# Antibody substitutions at the interface with an HTH domain-containing protein

The target was an HTH domain-containing protein from Cytophagales.

Target sequence: MEKYITRLAVVDKMIRRKATGSPKELSQKLQISESTVFRLMRTLKANMGLKIEWSAKHHSYVYTSDSQKFNLDRLILSSEE

Starting Fv, with each chain numbered sequentially: VH: QVQLVQSGAEVKKPGASVKVSCKASGYTITSYFIHWVRQAPGQGLEWIGEFYPSNGNKNYNEKFKSKATMTVDTSTNTAYMELSSLRSEDTAVYYCASGGLGLRLLAMAYWGQGTLVTVSS VL: DIQMTQSPSSLSASVGDRVTITCSASSSVDSVYWYQQKPGKAPKLLIYDTSNLESGVPSRFSGSGSGTDYTFTISSLQPEDIATYYCQQDLDTPYTFGQGTKVEIK

This is the structural model for those sequences.
């Protein structure tokens, strides 16, 4: 759980810096499986409501809106349910 | 083991340019953020910028955007920073730094030894 | 720009003392890093993501905090801990360091 939350924060910063690479590349950087990368991405998109799209220009996932921001409180409330 | 080895000290006159190198070993430089940080004598640390060689993305501290130019030569696994139009207030030790893998990916986990650049009239 | 303000700027303490350094951000950040720098040496990462110790860092070092207020603690000061300590944020560019805290033995 603690590793998962820390990984979410790192992925958020990688997206803001436009440096995630593909899911495979991100899994290699983070030393986790691709399935864990997809789970982290789903948590950001679905549970935390973040707008994320692939950018071919940056070879990265990017945020497409600043209306929602990374906030661990949403994850904490979600895990209590 | 990751090592960052920087080029040696430089003495320059005002108006000149200098190019500092940062050679990486123990990993491939393209997989990590490379940061440049300076420290004027007796002063604190000041972030100059970051370069992500994998996709060419660069972010500069606006204070240094017209002063510093970051590049990477992937064939020699070496990062460079060029400082232009040097002034006496640019006298400082210049460090390169990079992240690690996993949870340390964004940290400045590895540091070069620093390069003293002295600008004297 | 997010400014990081450390307190105190310098301190002098005895071997065995508990030392506390604070780092205050001008706006909320998600985490901070702590670095140790000895004279003539490059900075060394001690703590990442607010509270995680870098490999090989003694357990007497710790970090905590959230939002705008972060704390770095040496539970029992040792002679080899004489250094300047810096906090750093990486939420928004420019990534900024605190002005540093010089720790001396006295």
């Amino acid at each position: 759980m603690e590793k998962y939350i820390t990984r979410l924060a790192v992925v958020d910063k990688m997206i803001r810096r436009k440096a995630t690479g593909s899911p495979k590349e991100l899994s290699q950087k983070l030393q986790i499986s691709e399935s864990t990368v997809f789970r982290l991405m789903r948590t950001l998109k679905a549970n935390m409501g973040l707008k994320i799209e692939w950018s071919a220009k940056h070879h990265s996932y990017v945020y497409t809106s600043d209306s929602q921001k990374f906030n661990l409180d949403r994850l904490i409330l979600s895990s209590e349910e | 083991q990751v090592q960052l080895v920087q080029s040696g000290a430089e003495v320059k006159k005002p108006g000149a340019s200098v190019k500092v190198s940062c050679k990486a070993s123990g990993y491939t430089i393209t997989s990590y953020f490379i940061h440049w940080v300076r420290q004027a004598p007796g002063q604190g640390l000041e972030w100059i910028g970051e370069f992500y060689p994998s996709n060419g993305n660069k972010n500069y501290n606006e204070k240094f955007k017209s002063k510093a130019t970051m590049t990477v030569d992937t064939s020699t696994n070496t990062a460079y920073m060029e400082l232009s139009s040097l002034r006496s207030e640019d006298t400082a030790v210049y460090y390169c730094a990079s992240g690690g893998l996993g949870l340390r990916l964004l940290a400045m986990a590895y540091w070069g030894q620093g390069t003293l650049v002295t600008v004297s009239s | 720009d997010i400014q990081m303000t450390q307190s105190p700027s310098s301190l002098s303490a005895s071997v065995g003392d508990r030392v506390t350094i604070t780092c205050s951000a001008s706006s909320s950040v998600d985490s901070v890093y702590w670095y140790q720098q000895k004279p003539g040496k490059a900075p060394k990462l001690l703590i990442y993501d607010t509270s995680n110790l870098e490999s090989g860092v003694p357990s007497r070092f710790s970090g905590s905090g959230s939002g705008t207020d972060y704390t770095f603690t040496i539970s029992s000061l040792q002679p080899e801990d004489i250094a300047t300590y810096y906090c750093q944020q990486d939420l928004d560019t420019p990534y900024t360091f605190g002005q540093g805290t010089k720790v001396e033995i006295k």

All structures and binding outcomes were computed rather than measured.

## CDR-H3 and CDR-L3

Heavy G102S was predicted to leave binding about the same as in the reference (the best design so far, initially the starting Fv). Serine kept the glycine's backbone hydrogen bond to target K29, added one to the backbone of L30 and packed against Q31. These additions brought no evident benefit, and glycine was kept.

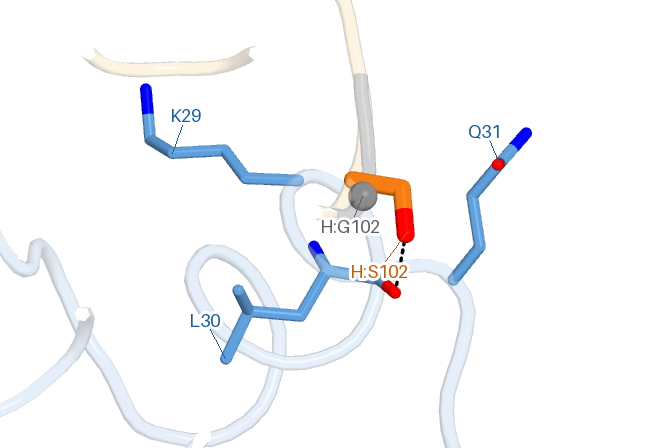
Heavy G102S beside target K29, L30 and Q31, with the old side chain gray, the new one orange and target residues blue. Each close-up shows one of several predicted models, with close polar atoms joined by dashes; a bond that most other predictions lack is treated as absent in the text.

The binder bearing heavy L105V was predicted to engage the target more tightly and became the reference. Leucine had packed against target M14 and K29, whereas valine only grazed these residues, V10 and L30. A smaller hydrophobic side chain may have let CDR-H3 settle more easily against the target helices, although the contacts alone did not explain the gain.

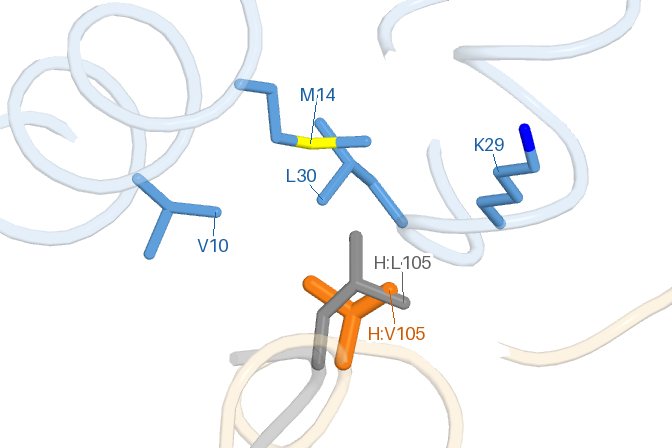
Heavy L105V with target V10, M14, K29 and L30.

The variant combining heavy L101I and light D92F was modeled as neither stronger nor weaker than the reference and was set aside. Isoleucine retained packing against target Q31 but not K29, and phenylalanine exchanged a salt bridge to R16 for a glancing contact. New packing of heavy F33 on target R17 and light L91 on K13 may have compensated.

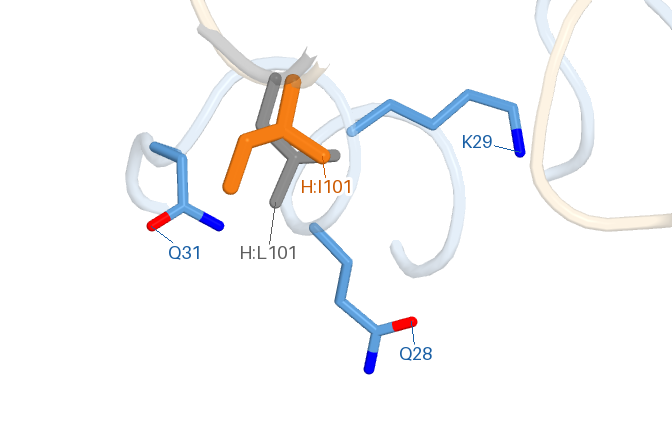
Heavy L101I with target Q28, K29 and Q31.

## CDR-H2 and CDR-H3

With heavy N59T and L106Y, predicted affinity fell sharply. No reliable bound arrangement emerged, so the new contacts were unknown. Heavy N59 had only brushed target R17, whereas L106 had nestled among V10, K13, M14 and R17. A large, polar-tipped ring might have fitted poorly there, but the two substitutions were not separated.

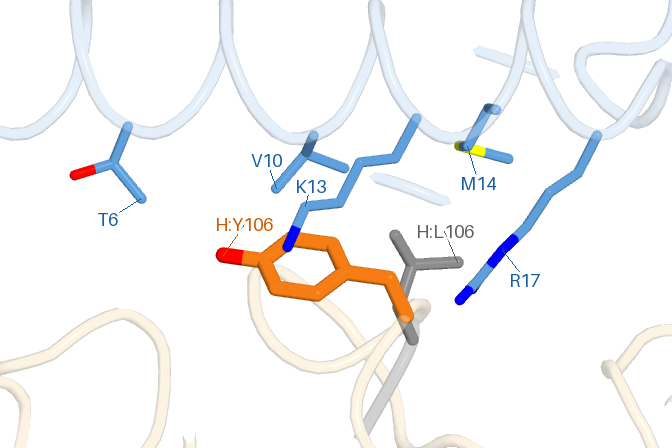
Heavy L106Y with target T6, V10, K13, M14 and R17.

Modeling suggested that the binder lost affinity upon heavy N55S and L101P. Asparagine had hydrogen-bonded to the backbone of target K18 and H58 and packed against H59; the shorter serine scarcely reached them. Proline, which also restricts the loop backbone, kept the contact with Q31 but not K29. Either change could have contributed.

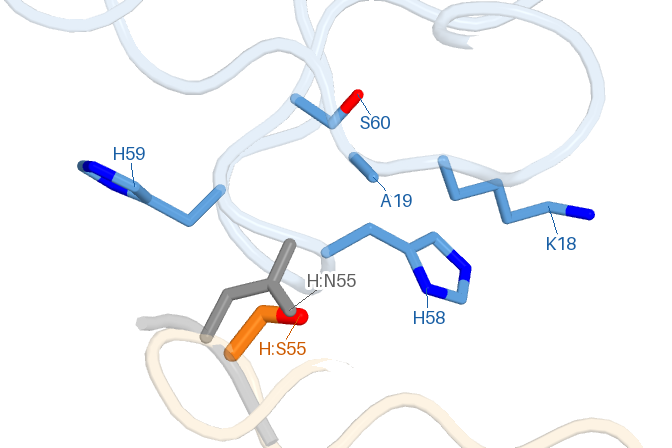
Heavy N55S with target K18, A19, H58, H59 and S60.

Heavy E50I hurt predicted binding. Glutamate had formed a salt bridge with target R17, and isoleucine made no persistent target contact. Because this substitution stood alone, it pointed to the value of a negative charge facing that arginine.

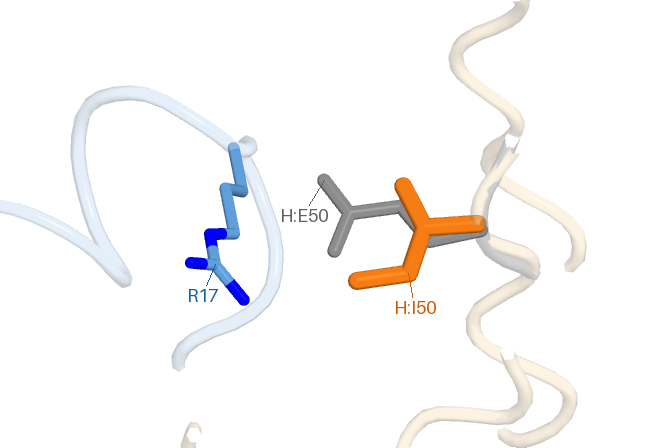
Heavy E50I with target R17.

Together, heavy L101S and L106F made the binder a far worse predicted partner. Serine gave up most of the leucine's contact with target K29 and Q31, while phenylalanine still packed against V10, K13, M14 and R17. The light chain gained polar contacts to target K13 and R16, but light D49 lost its hydrogen bond to T6 and light D90 its packing on K13. The ring may have displaced the neighboring light loops.

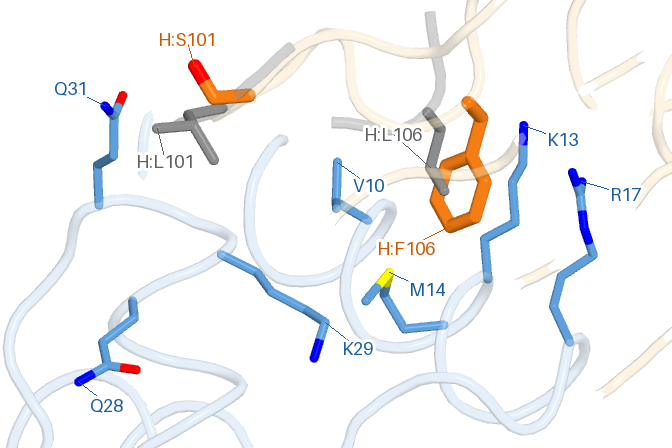
Heavy L101S and L106F with target V10, K13, M14, R17, Q28, K29 and Q31.

The binder bearing heavy L101Y was expected to engage the target less tightly than the reference. Tyrosine packed against target Q31 but lost K29, and the hydrogen bond from light D49 to target T6 disappeared. Heavy N57 also shifted its hydrogen bond from the backbone of target K18 to that of R17. Since the isoleucine variant had lost K29 without penalty, that loss alone seemed insufficient as an explanation.

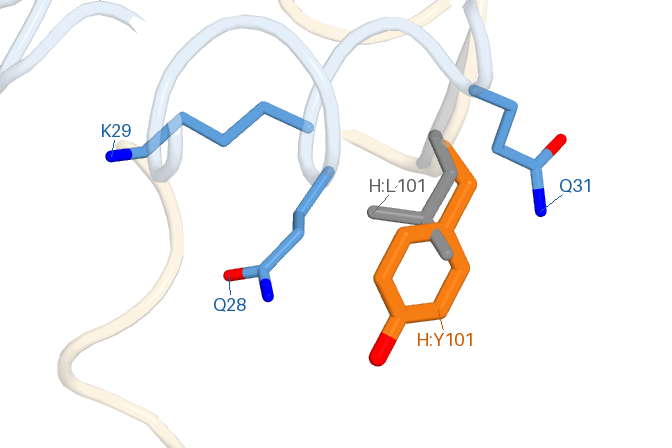
Heavy L101Y with target Q28, K29 and Q31.

A variant built with heavy Y52E and L106F was the weaker binder in prediction. Glutamate formed a salt bridge with target K29 at the expense of the tyrosine's packing on R17 and A19. Phenylalanine kept the leucine's partners, but light D49 again lost its bond to target T6, and the salt bridge of light D30 moved from K13 to R16. The new charge pairing did not rescue the combination.

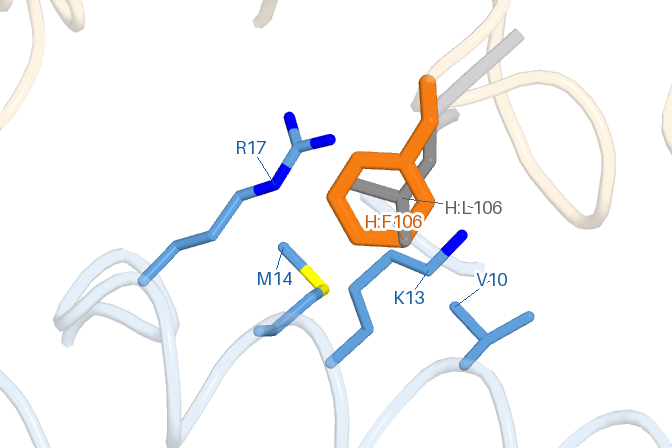
Heavy L106F with target V10, K13, M14 and R17.

## CDR-L3 and neighboring CDR-H3

When the binder carried heavy L106F and light L91W, its computed affinity fell. Tryptophan packed against target R16, replacing a backbone hydrogen bond to that residue. Phenylalanine occupied the usual site, while light D49 lost its bond to target T6 and light D90 its packing on K13. Every variant with a ring at heavy 106 had fared worse, suggesting limited room, although each carried another substitution.

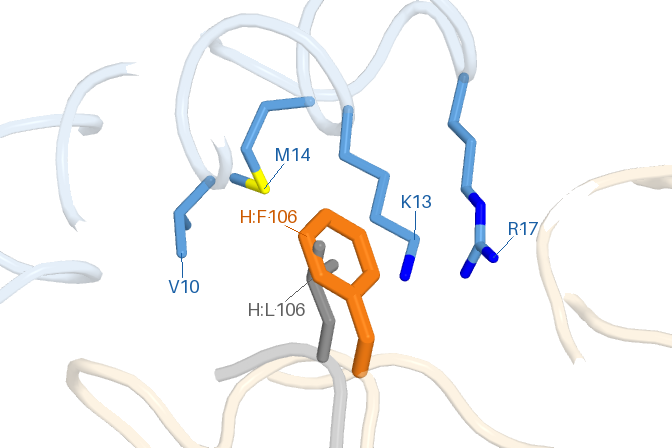
Heavy L106F with target V10, K13, M14 and R17.

Modeling suggested that the binder retained its affinity upon light D90G and L91Y, and the reference stayed unchanged. Glycine removed the salt bridges to target K13 and R17, yet the backbone hydrogen bonds from light 90 to R17 and light 91 to R16 survived. The backbone may have mattered more here than the charge, unless tyrosine compensated in a way the contacts did not reveal.

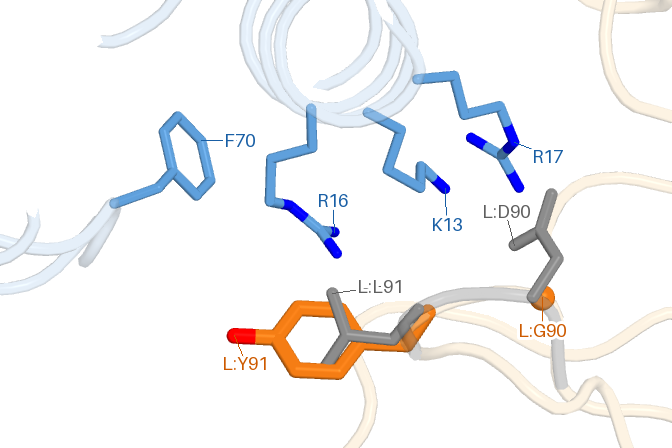
Light D90G and L91Y with target K13, R16, R17 and F70.

## The first and second loops, with adjoining positions

The pairing of heavy S31D and light S31T helped predicted binding, and both were carried forward. Light T31 hydrogen-bonded to target K13, which serine had only grazed in the reference, while heavy D31 made no lasting contact. Heavy L103 gained packing on target R7 and light D30 on F70. These gains apparently outweighed the loss of the light D30 salt bridge to K13, that aspartate's approach to the like-charged target D12, and the loss of the light D49 bond to T6. Neither substitution could be credited alone.

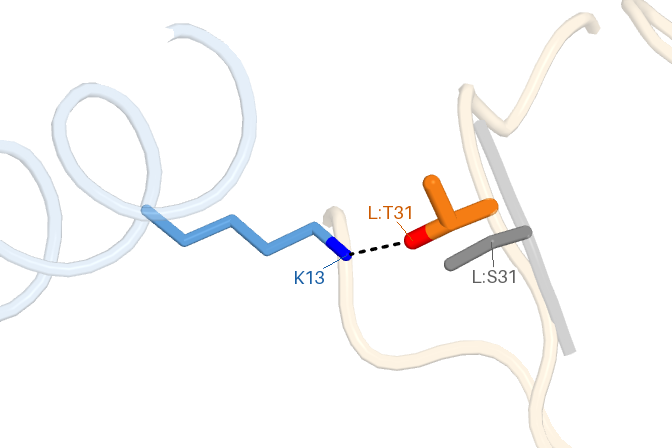
Light S31T with target K13.

Heavy S54H with light D49T was predicted to make the binder bind better still, giving a new reference. Histidine lightly touched target E25 and H59, where serine had made no steady contact. Threonine packed against T6 as aspartate had, possibly more comfortably because it placed no charge against that neutral residue. Heavy E50 and V105 also gained packing on target R17 and K29, respectively. The individual contributions remained unresolved.

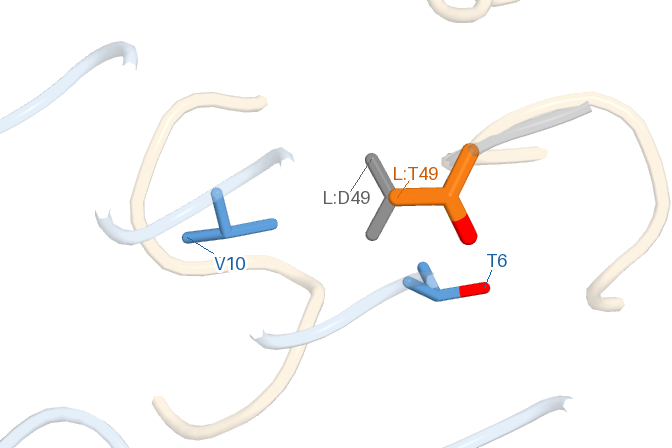
Light D49T with target T6 and V10.

The binder bearing heavy H54N and L101Y was predicted to engage the target about as tightly as the reference and was not retained. Asparagine hydrogen-bonded to the backbone of target K18, H58 and H59 and packed against A19. This time tyrosine contacted both K29 and Q31. The asparagine may have offset a cost of tyrosine, or the altered background may have accommodated the ring better.

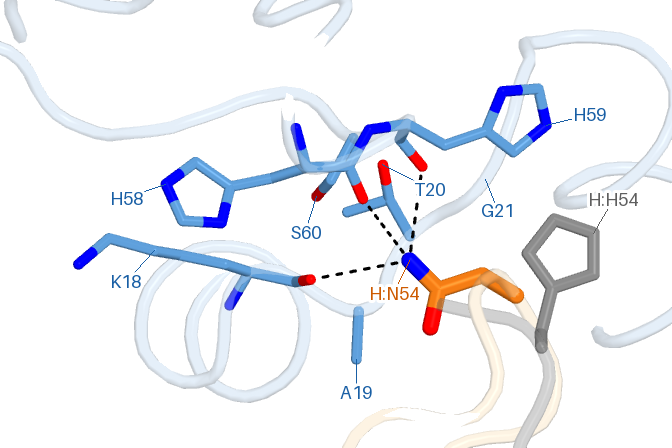
Heavy H54N with target K18, A19, T20, G21, H58, H59 and S60.

The variant with heavy Y52D and light L91W was modeled as weaker than the reference. Aspartate barely reached target K18 and A19, losing the tyrosine's packing on A19. Tryptophan contacted R16 through its side chain and backbone but gave up K13, and the recently gained packing by heavy E50 and V105 vanished. Both variants with an acid at heavy 52 had thus lost ground, as had both with light W91, always alongside another change.

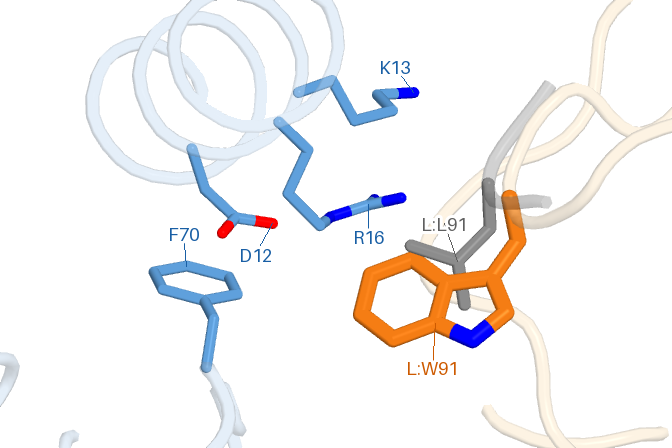
Light L91W with target D12, K13, R16 and F70.

With heavy E50R, expected affinity dropped steeply. Arginine still packed against target R17, but replaced the salt bridge with adjacent positive charges, and light L91 lost its packing on R16. Repulsion plausibly explained why reversing this charge was so costly.

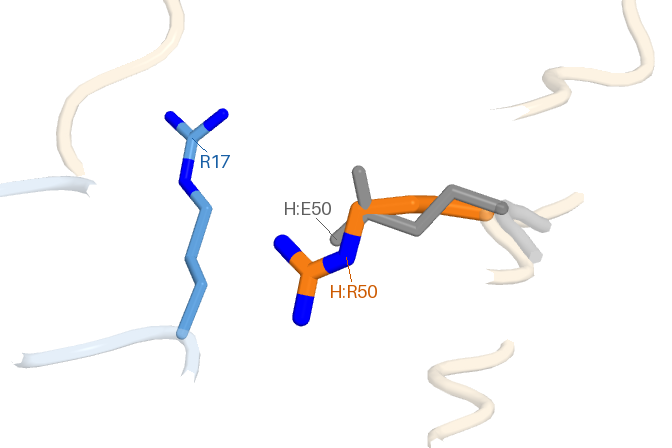
Heavy E50R with target R17.

## The complex and the target's preferences

The best design carried heavy S31D, S54H and L105V with light S31T and D49T. It was predicted to bind far better than the starting Fv, with a confidently modeled interface.

Final sequence: VH: QVQLVQSGAEVKKPGASVKVSCKASGYTITDYFIHWVRQAPGQGLEWIGEFYPHNGNKNYNEKFKSKATMTVDTSTNTAYMELSSLRSEDTAVYYCASGGLGLRVLAMAYWGQGTLVTVSS VL: DIQMTQSPSSLSASVGDRVTITCSASSSVDTVYWYQQKPGKAPKLLIYTTSNLESGVPSRFSGSGSGTDYTFTISSLQPEDIATYYCQQDLDTPYTFGQGTKVEIK

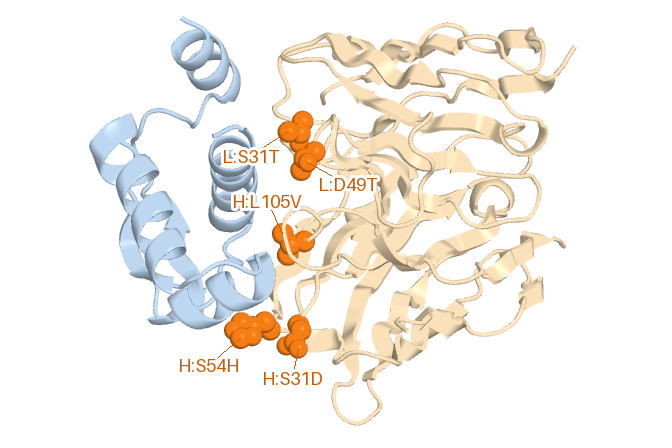
The final complex, with the target pale blue, the binder pale orange and side chains differing from the start shown as orange spheres.

The predictions favored an acid at heavy 50 facing target R17, and a compact hydrophobic residue, valine, at heavy 105 beside M14 and K29. Both preferences rested on single substitutions. Paired changes supported keeping leucine at heavy 106 among target V10, K13, M14 and R17, tyrosine at heavy 52 against A19, and asparagine at heavy 55 for hydrogen bonds to the target backbone. Leucine at heavy 101, against K29 and Q31, was never bettered.

On the light chain, the models favored small, neutral threonines at 31 and 49, facing target K13 and T6, though these arrived together with heavy D31 and H54. They argued against a hydrophobic or positive residue at heavy 50 and, less directly, against rings at heavy 106, acids at heavy 52 and tryptophan at light 91. Despite the target's basic surface, not every salt bridge appeared necessary: those of light D90 and D92 were each lost in paired variants with little predicted effect.